Target, a bacterial hemerythrin-like domain-containing protein: MARLIDELKRDHVEIDAMLAKVRDSKITNQEAHKILIAAKGKLLAHLKKEDIQLYPVLDKSAVNDAALKRSVDFYAKDMHEITADAVAFFDKYSPADSPIDIEFAKAFGRLYSILSRRLRSEESTLYPAYAKLHPL

Starting design, a 69-residue minibinder: MSRSARRSLARSLARRLRRIGDPDAAEAVREIEENADDGDDDEEVVIILIFILVVALRSARERRRRRRQ

Backbone model:
């Protein structure tokens, strides 16, 4: 398995674990805000790793593979949109004085669902494509 | 998951909220019932319903803690 893919999959596990802890009704609002700050940082670092190490390799290989090109372009555009939504969410709800209320619950649940589905799709489609090109 | 399963979950969560007796539980019940029928993505809806419950439970714990101070 490519070492980059192993790192990216570990990032996915860590991000999911952080977001899942927000569901614990026993943590305080202060603890939830700390998790949101940490989750934003982890997500942005993960995306930077993909932008620097994953997509350039896929883009180069896609020059002569129209199906791969369409797939890579779709995932990149879609992830940029999800990233913008995630950053807006974290900026709104990470401050210590922001309320963790029902509007938060609806926004967080929507983002969590969208992000989880995207990360699973990357692992089933995009990451295997990279691994075929760079088995180490 | 079906819309019938979403409604069954919503009823279960609403019963739990009503037993708490917290002043904000009624709002959470309304939101759960409304969101159970809203939207086409069953997974997203279920996640939202659970988070509404979590937020309501956390608020009730916080209100109880403040009364002791």
């Amino acid at each position: 398995m490519a070492r980059l893919i192993d790192e990216l999959k570990r990032d996915h596990v860590e991000i999911d674990a952080m977001l899942a802890k927000v569901r614990d009704s026993k943590i305080t609002n202060q603890e939830a805000h700390k998790i949101l700050i940490a989750a934003k940082g982890k997500l942005l670092a993960h995306l930077k790793k993909e932008d620097i190490q994953l997509y350039p390799v896929l883009d180069k290989s896609a020059v002569n593979d129209a199906a791969l090109k369409r797939s890579v372009d779709f995932y990149a555009k879609d992830m940029h949109e999800i990233t913008a939504d995630a950053v807006a969410f974290f900026d709104k709800y990470s401050p210590a004085d922001s309320p963790i209320d029902i509007e938060f619950a609806k926004a967080f649940g929507r983002l969590y669902s969208i992000l989880s589905r995207r990360l699973r799709s990357e692992e089933s489609t995009l990451y295997p494509a990279y691994a075929k090109l760079h088995p180490l | 998951m079906s819309r019938s399963a979403r409604r069954s979950l919503a009823r279960s969560l609403a019963r739990r909220l009503r037993r708490i007796g917290d002043p904000d539980a009624a709002e959470a019940v309304r939101e759960i019932e409304e969101n159970a029928d809203d939207g086409d993505d069953d997974e997203e809806v279920v996640i939202i319903l659970i988070f509404i419950l979590v937020v309501a439970l956390r608020s009730a714990r916080e209100r109880r803690r403040r009364r002791r101070q």

The site centers on a target helix where small A105 and G109 leave a shallow surface beside F108 and Y112. Target K106, R110, R117 and R120 add positive charge, I102 offers a hydrophobic edge, and the stretch from V22 to I27 presents backbone for hydrogen bonding. The binder lays helix 3 along this surface, while its helix 2 reaches target I102 and K106.

All structures and effects here are computed predictions, with no lab measurement behind them. Each round mutates the binder and is compared with the parent sequence, the best design up to that point.

## Round 1: A28I+E44V+I48T

A28I+E44V+I48T is expected to reduce affinity sharply. In the parent sequence, E44 forms a salt bridge with target R110 and rests against S113, I48 covers target K106 and G109, and A28 grazes target I102. The mutant cannot be placed reliably, so its contacts are unknown. Losing a charge pair and some hydrophobic surface could contribute, but no single mutation can be blamed.

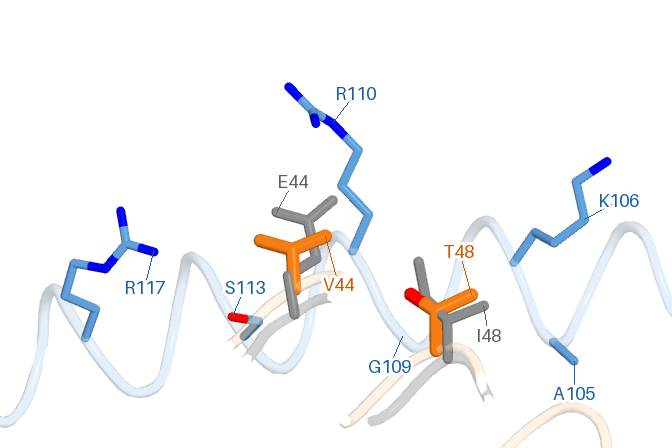
Binder I48T and E44V near target K106, G109, R110 and S113, with old side chains in gray, new ones in orange and target residues in blue. Throughout, dashed lines are the polar contacts of just the one model drawn; the description keeps to bonds found in a majority of the models.

## Round 2: V54S

Predicted binding is essentially unchanged by V54S, and the parent sequence stays. On helix 3, valine lies against target R23 and S25. Serine gives up S25 but keeps R23 and hydrogen bonds to its backbone, while binder I48, I52 and R58 pick up packing. The gains may simply balance the loss, suggesting that this position does not need a hydrophobic side chain.

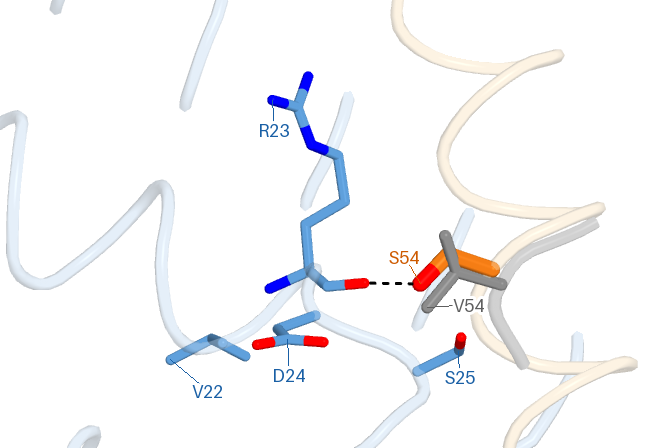
Binder V54S beside target V22, R23, D24 and S25.

## Round 3: A28I+F51M+R61E

A28I+F51M+R61E leaves expected affinity about level and is not kept. Binder F51, in the middle of helix 3, touches target R23, A105, F108, G109 and Y112. The flexible methionine retains R23, A105 and F108 and reaches F104, but lets go of G109 and Y112. Binder E61 loses the arginine's contact with target K26, and I28 still only brushes target I102. The contacts do not explain why these losses cost so little.

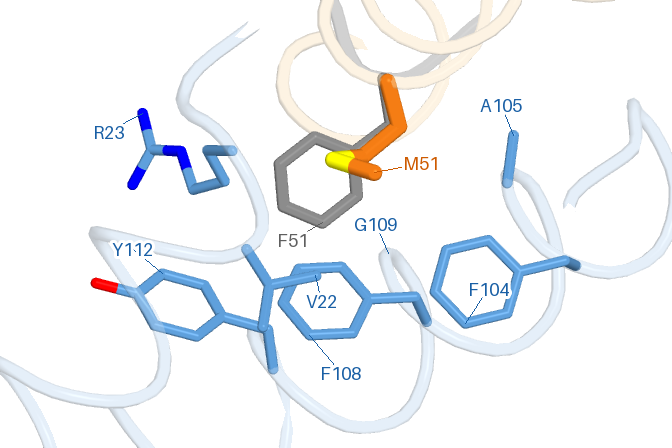
Binder F51M among target R23, F104, A105, F108 and Y112.

## Round 4: F51Y

F51Y is predicted to diminish binding. Tyrosine keeps the ring's contacts with target R23, A105, F108 and G109 but loses Y112. That loss is a weak explanation, since round 3 shares it at no net cost. More plausibly, a hydroxyl on the tip of a rigid ring is hard to accommodate in this largely nonpolar spot.

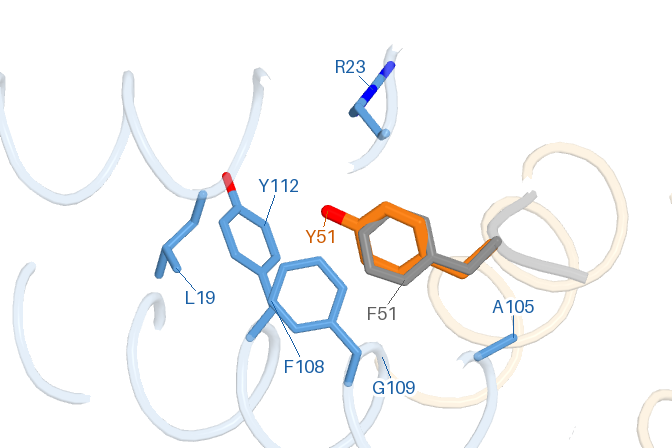
Binder F51Y with target L19, R23, F108 and Y112.

## Round 5: F51A+R58K+R61Q

With F51A+R58K+R61Q, predicted affinity holds steady, and the parent sequence is retained. Alanine keeps only target A105 from the ring's contacts. Binder R58 hydrogen bonds to the backbone of target V22, D24 and I27, whereas lysine bonds to the I27 backbone and to N29 and leans on S25. Binder Q61 leaves target K26. The ring is apparently dispensable in this combination, perhaps because the lysine's new arrangement compensates.

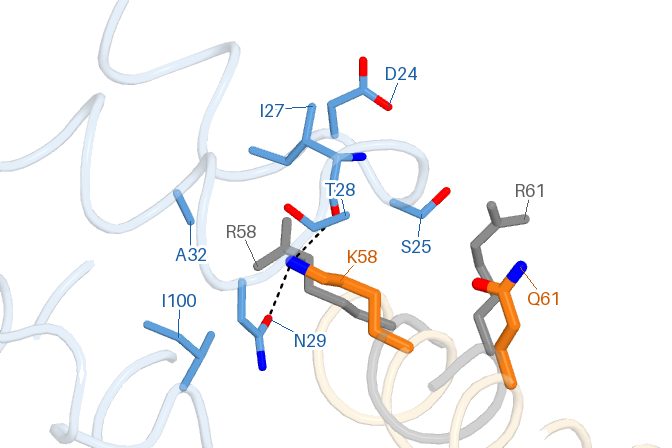
Binder R58K and R61Q near target D24, S25, I27 and N29.

## Round 6: E27R+I47P+R58F

E27R+I47P+R58F is predicted to diminish binding greatly. No dependable bound arrangement emerges, so only the old contacts are known: binder E27 against target I102, I47 against target G109, Y112 and S113, and R58 bonded to the target backbone. Proline probably disturbs helix 3, and a phenylalanine side chain cannot donate arginine's hydrogen bonds. Their effects are not separated here.

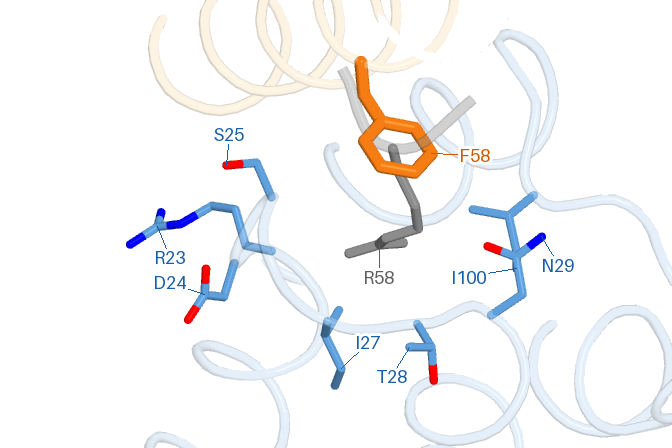
Binder R58F with target D24, S25, I27 and I100.

## Round 7: I47T+I48V+I52V

I47T+I48V+I52V is expected to enhance affinity, and it becomes the parent sequence. Each of these helix 3 side chains shrinks yet keeps its partners. Binder T47 sits on target G109, Y112 and S113, V48 adds target R110 to K106 and G109, and V52 stays on target I102.

The contacts of helix 2 shift too. Binder D24 replaces E27 and E31 against target I102, and binder A28 meets target K106. Farther along helix 3, L57 leaves target S25. Shorter side chains may let the binder settle better on the shallow surface, though the credit belongs to the set.

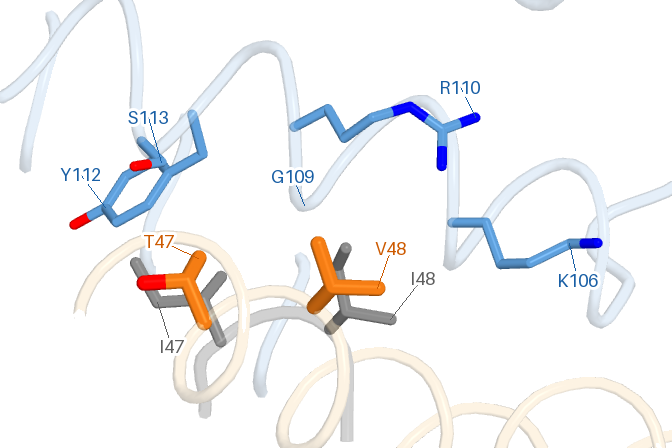
Binder I47T and I48V facing target K106, G109, R110, Y112 and S113.

## Round 8: V48I+V54F+L57P

V48I+V54F+L57P is expected to reduce affinity severely, and the mutant's placement is too uncertain to read. In the parent sequence, V48 touches target K106, G109 and R110, V54 touches target R23 and S25, and L57 has no lasting partner. Isoleucine merely restores the starting residue at 48. Likelier sources of so large a drop are a ring crowding position 54 and a proline, which can break a helix without touching the target.

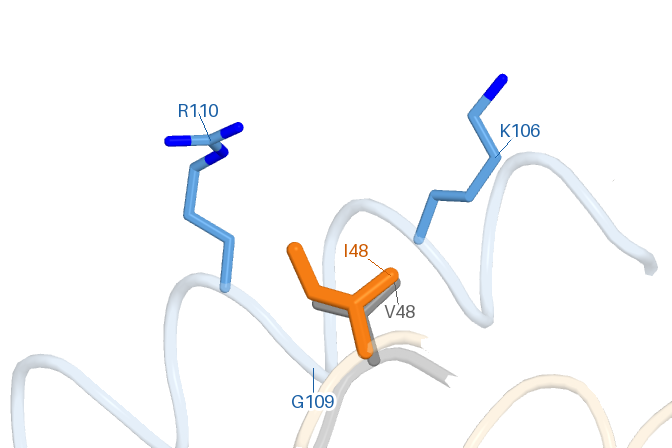
Binder V48I against target K106, G109 and R110.

## Round 9: G39D+E43D+T47F

The prediction for G39D+E43D+T47F is diminished binding. Binder position 39, in a loop, still makes no stable contact, and D43 preserves the salt bridge to target R120. F47 meets the same target residues as threonine, G109, Y112 and S113. Although binder E44 gains a salt bridge to target R110, helix 2 loses the D24 and A28 contacts from round 7. The bulky ring may prop the binder away, but it is not tested alone.

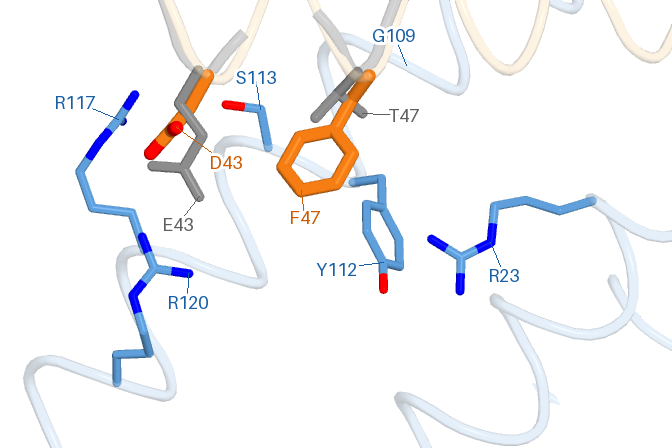
Binder T47F and E43D near target G109, Y112, S113, R117 and R120.

## Round 10: D38R+E44Q+S59M

D38R+E44Q+S59M is predicted to boost binding, and all three mutations pass into the parent sequence. Late in helix 3, S59 has no regular partner, while the longer methionine reaches target D101 and I102. Binder Q44 keeps target S113 but releases R110, V52 gains target K106, and position 38 remains off the interface. Added cover for the hydrophobic I102 is one plausible reason, though the charge changes could also matter.

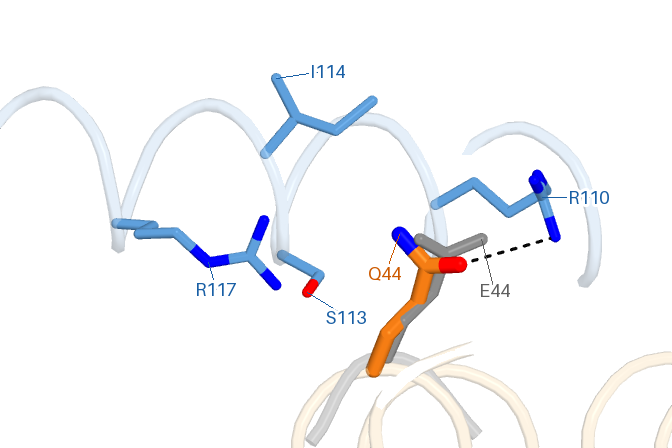
Binder E44Q beside target R110, S113 and R117.

## Round 11: E31S

On its own, E31S is expected to reduce affinity by a wide margin. The helix 2 glutamate forms a salt bridge with target K106, and the short, neutral serine has no persistent contact. Binder I32 now meets that lysine, but binder D24, A28 and V52 lose target I102, K106 and A105, respectively. The charge pair thus appears to help hold the surrounding interface in position.

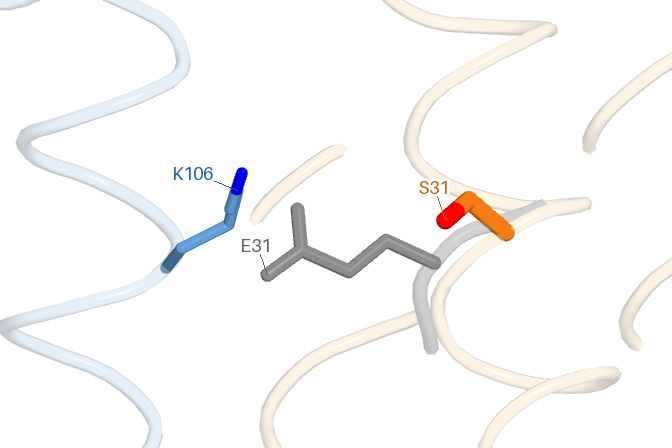
Binder E31S opposite target K106.

## Round 12: A56P

A56P is predicted to diminish binding strongly. Either residue only skims target I102, so the contact changes lie with the neighbors: binder V55 loses target A105, and M59 loses target D101 and I102. Proline lacks the amide hydrogen that a helical backbone bond needs, and it probably distorts this part of helix 3.

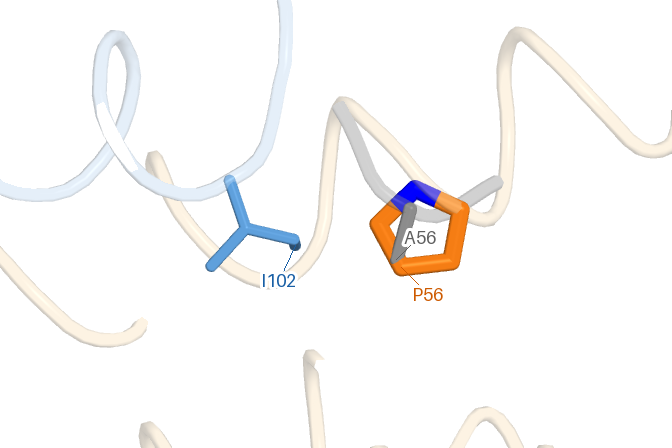
Binder A56P near target I102.

## Round 13: A28D+T47F+M59P

Expected affinity is much reduced by A28D+T47F+M59P. Binder D28 turns alanine's packing against target K106 into a salt bridge and touches I102, but it also sits near the like charge of target E103. F47 adds target Y112 to threonine's current partners, G109 and S113. P59 gives up target D101 and I102 and only grazes S25. Repulsion, bulk and helix strain are all possible costs, and together they seem to outweigh the new contacts.

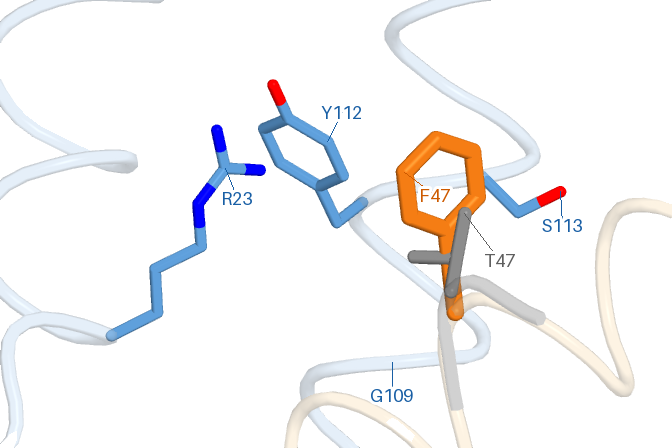
Binder T47F with target R23, G109, Y112 and S113.

## Round 14: F51Q+V54I+V55S

F51Q+V54I+V55S is predicted to diminish binding steeply. Binder Q51 keeps the ring's partners except target Y112, and I54 holds target S25 but loses R23. Where V55 nestles against target I100, D101 and A105, serine makes only glancing contact. Placing polar groups at both 51 and 55 probably weakens the hydrophobic center, and the added bulk at 54 may contribute.

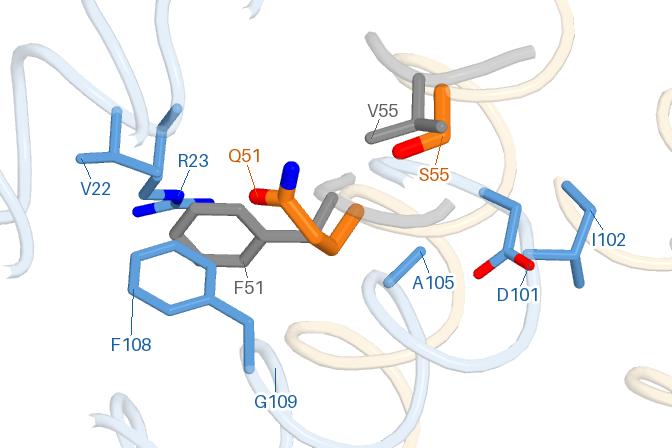
Binder F51Q and V55S among target R23, D101, I102, A105 and F108.

## Round 15: M59R

M59R makes no clear difference to predicted binding, so methionine stays. Arginine loses target D101 but still lies on I102, which binder V55 now also touches. No salt bridge to D101 appears. Arginine's long aliphatic stem may stand in for methionine, suggesting that reach matters more here than charge.

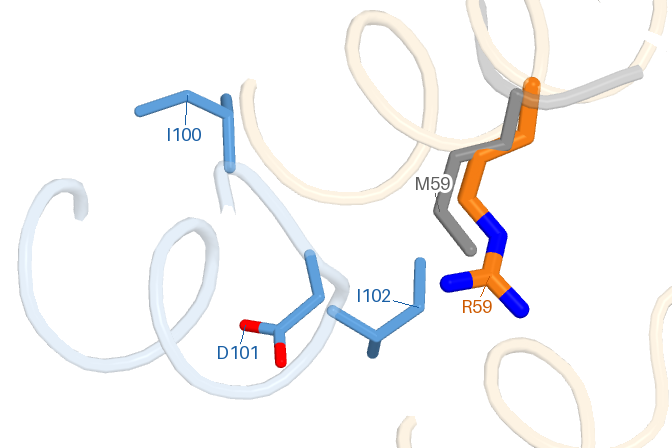
Binder M59R beside target I100, D101 and I102.

## Round 16: A25I+Q44Y+F51L

A25I+Q44Y+F51L is expected to reduce affinity greatly. On helix 2, I25 firms up alanine's faint contact with target I102, and on helix 3, Y44 adds target R110 to S113. However, L51 loses target G109 and Y112, and binder D24, A28 and T47 also shed contacts. The larger residues at 25 and 44 may gain local packing at the expense of the overall fit, though leucine's share is unresolved.

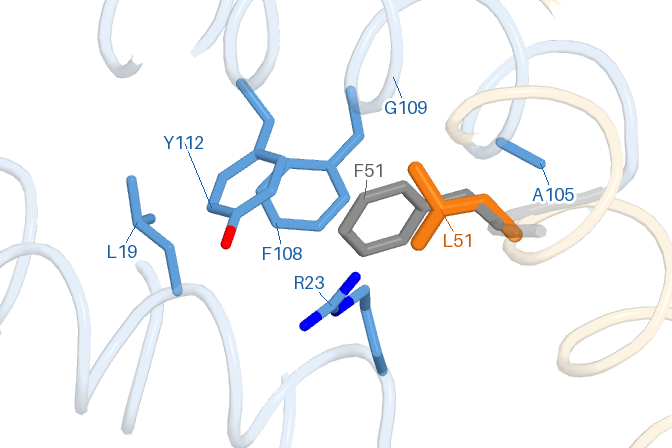
Binder F51L among target R23, A105, F108, G109 and Y112.

## Round 17: V54G

V54G is predicted to boost binding and is carried forward. Glycine scarcely reaches valine's partners, target R23 and S25. Instead, binder I50 now meets target R23 and R58 rests on target I27, while F51 loses target A105. Glycine usually destabilizes a helix, but removing this side chain may let its neighbors approach the target. Serine, neutral in an earlier parent sequence, may not free enough room.

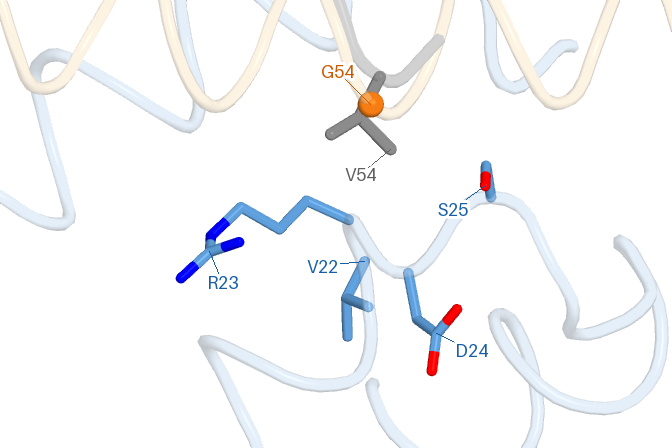
Binder V54G beside target V22, R23, D24 and S25.

## The resulting design

The best design overall comes from round 17: MSRSARRSLARSLARRLRRIGDPDAAEAVREIEENADRGDDDEQVVTVLIFVLGVALRMARERRRRRRQ

It carries D38R+E44Q+I47T+I48V+I52V+V54G+S59M. Its interface is modelled with confidence, and it is expected to bind far better than the starting design.

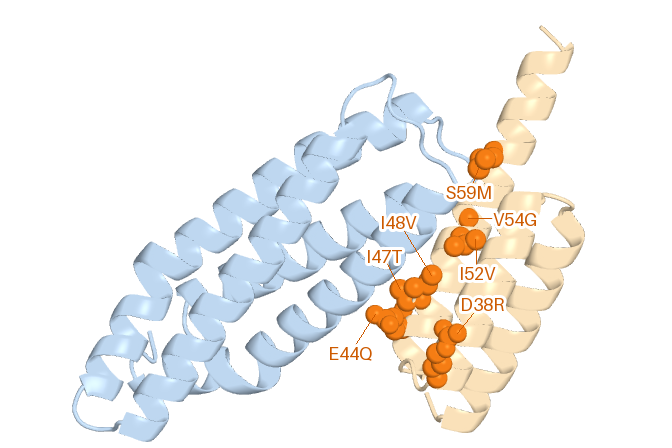
The whole final complex, with the target in pale blue, the binder in pale orange and side chains that differ from the start as orange spheres.

## What this target wants

The predictions favor an unbroken helix with compact side chains along the target's shallow surface. Binder T47, V48 and V52 are favored as a set, and glycine does best among the residues tried at 54. Binder F51 and V55 supply the hydrophobic center, around target F108 and A105. Position 51 has some latitude, since methionine and alanine are tolerated in combinations, but tyrosine alone lowers predicted affinity.

Around that center, the clearest preference is for an acidic residue at binder 31, paired with target K106. Binder D41 and E43 likewise meet target R117 and R120, although their charges are never removed. A long hydrogen bond donor at binder 58 suits the backbone around target D24 and I27, and a long side chain at 59, methionine or arginine, covers target I102.

The predictions disfavor losing the binder E31 salt bridge and putting proline in helix 3. On weaker evidence from combined mutations, they also disfavor bulky residues at binder 47 or 54 and polar replacements at 51 and 55 together.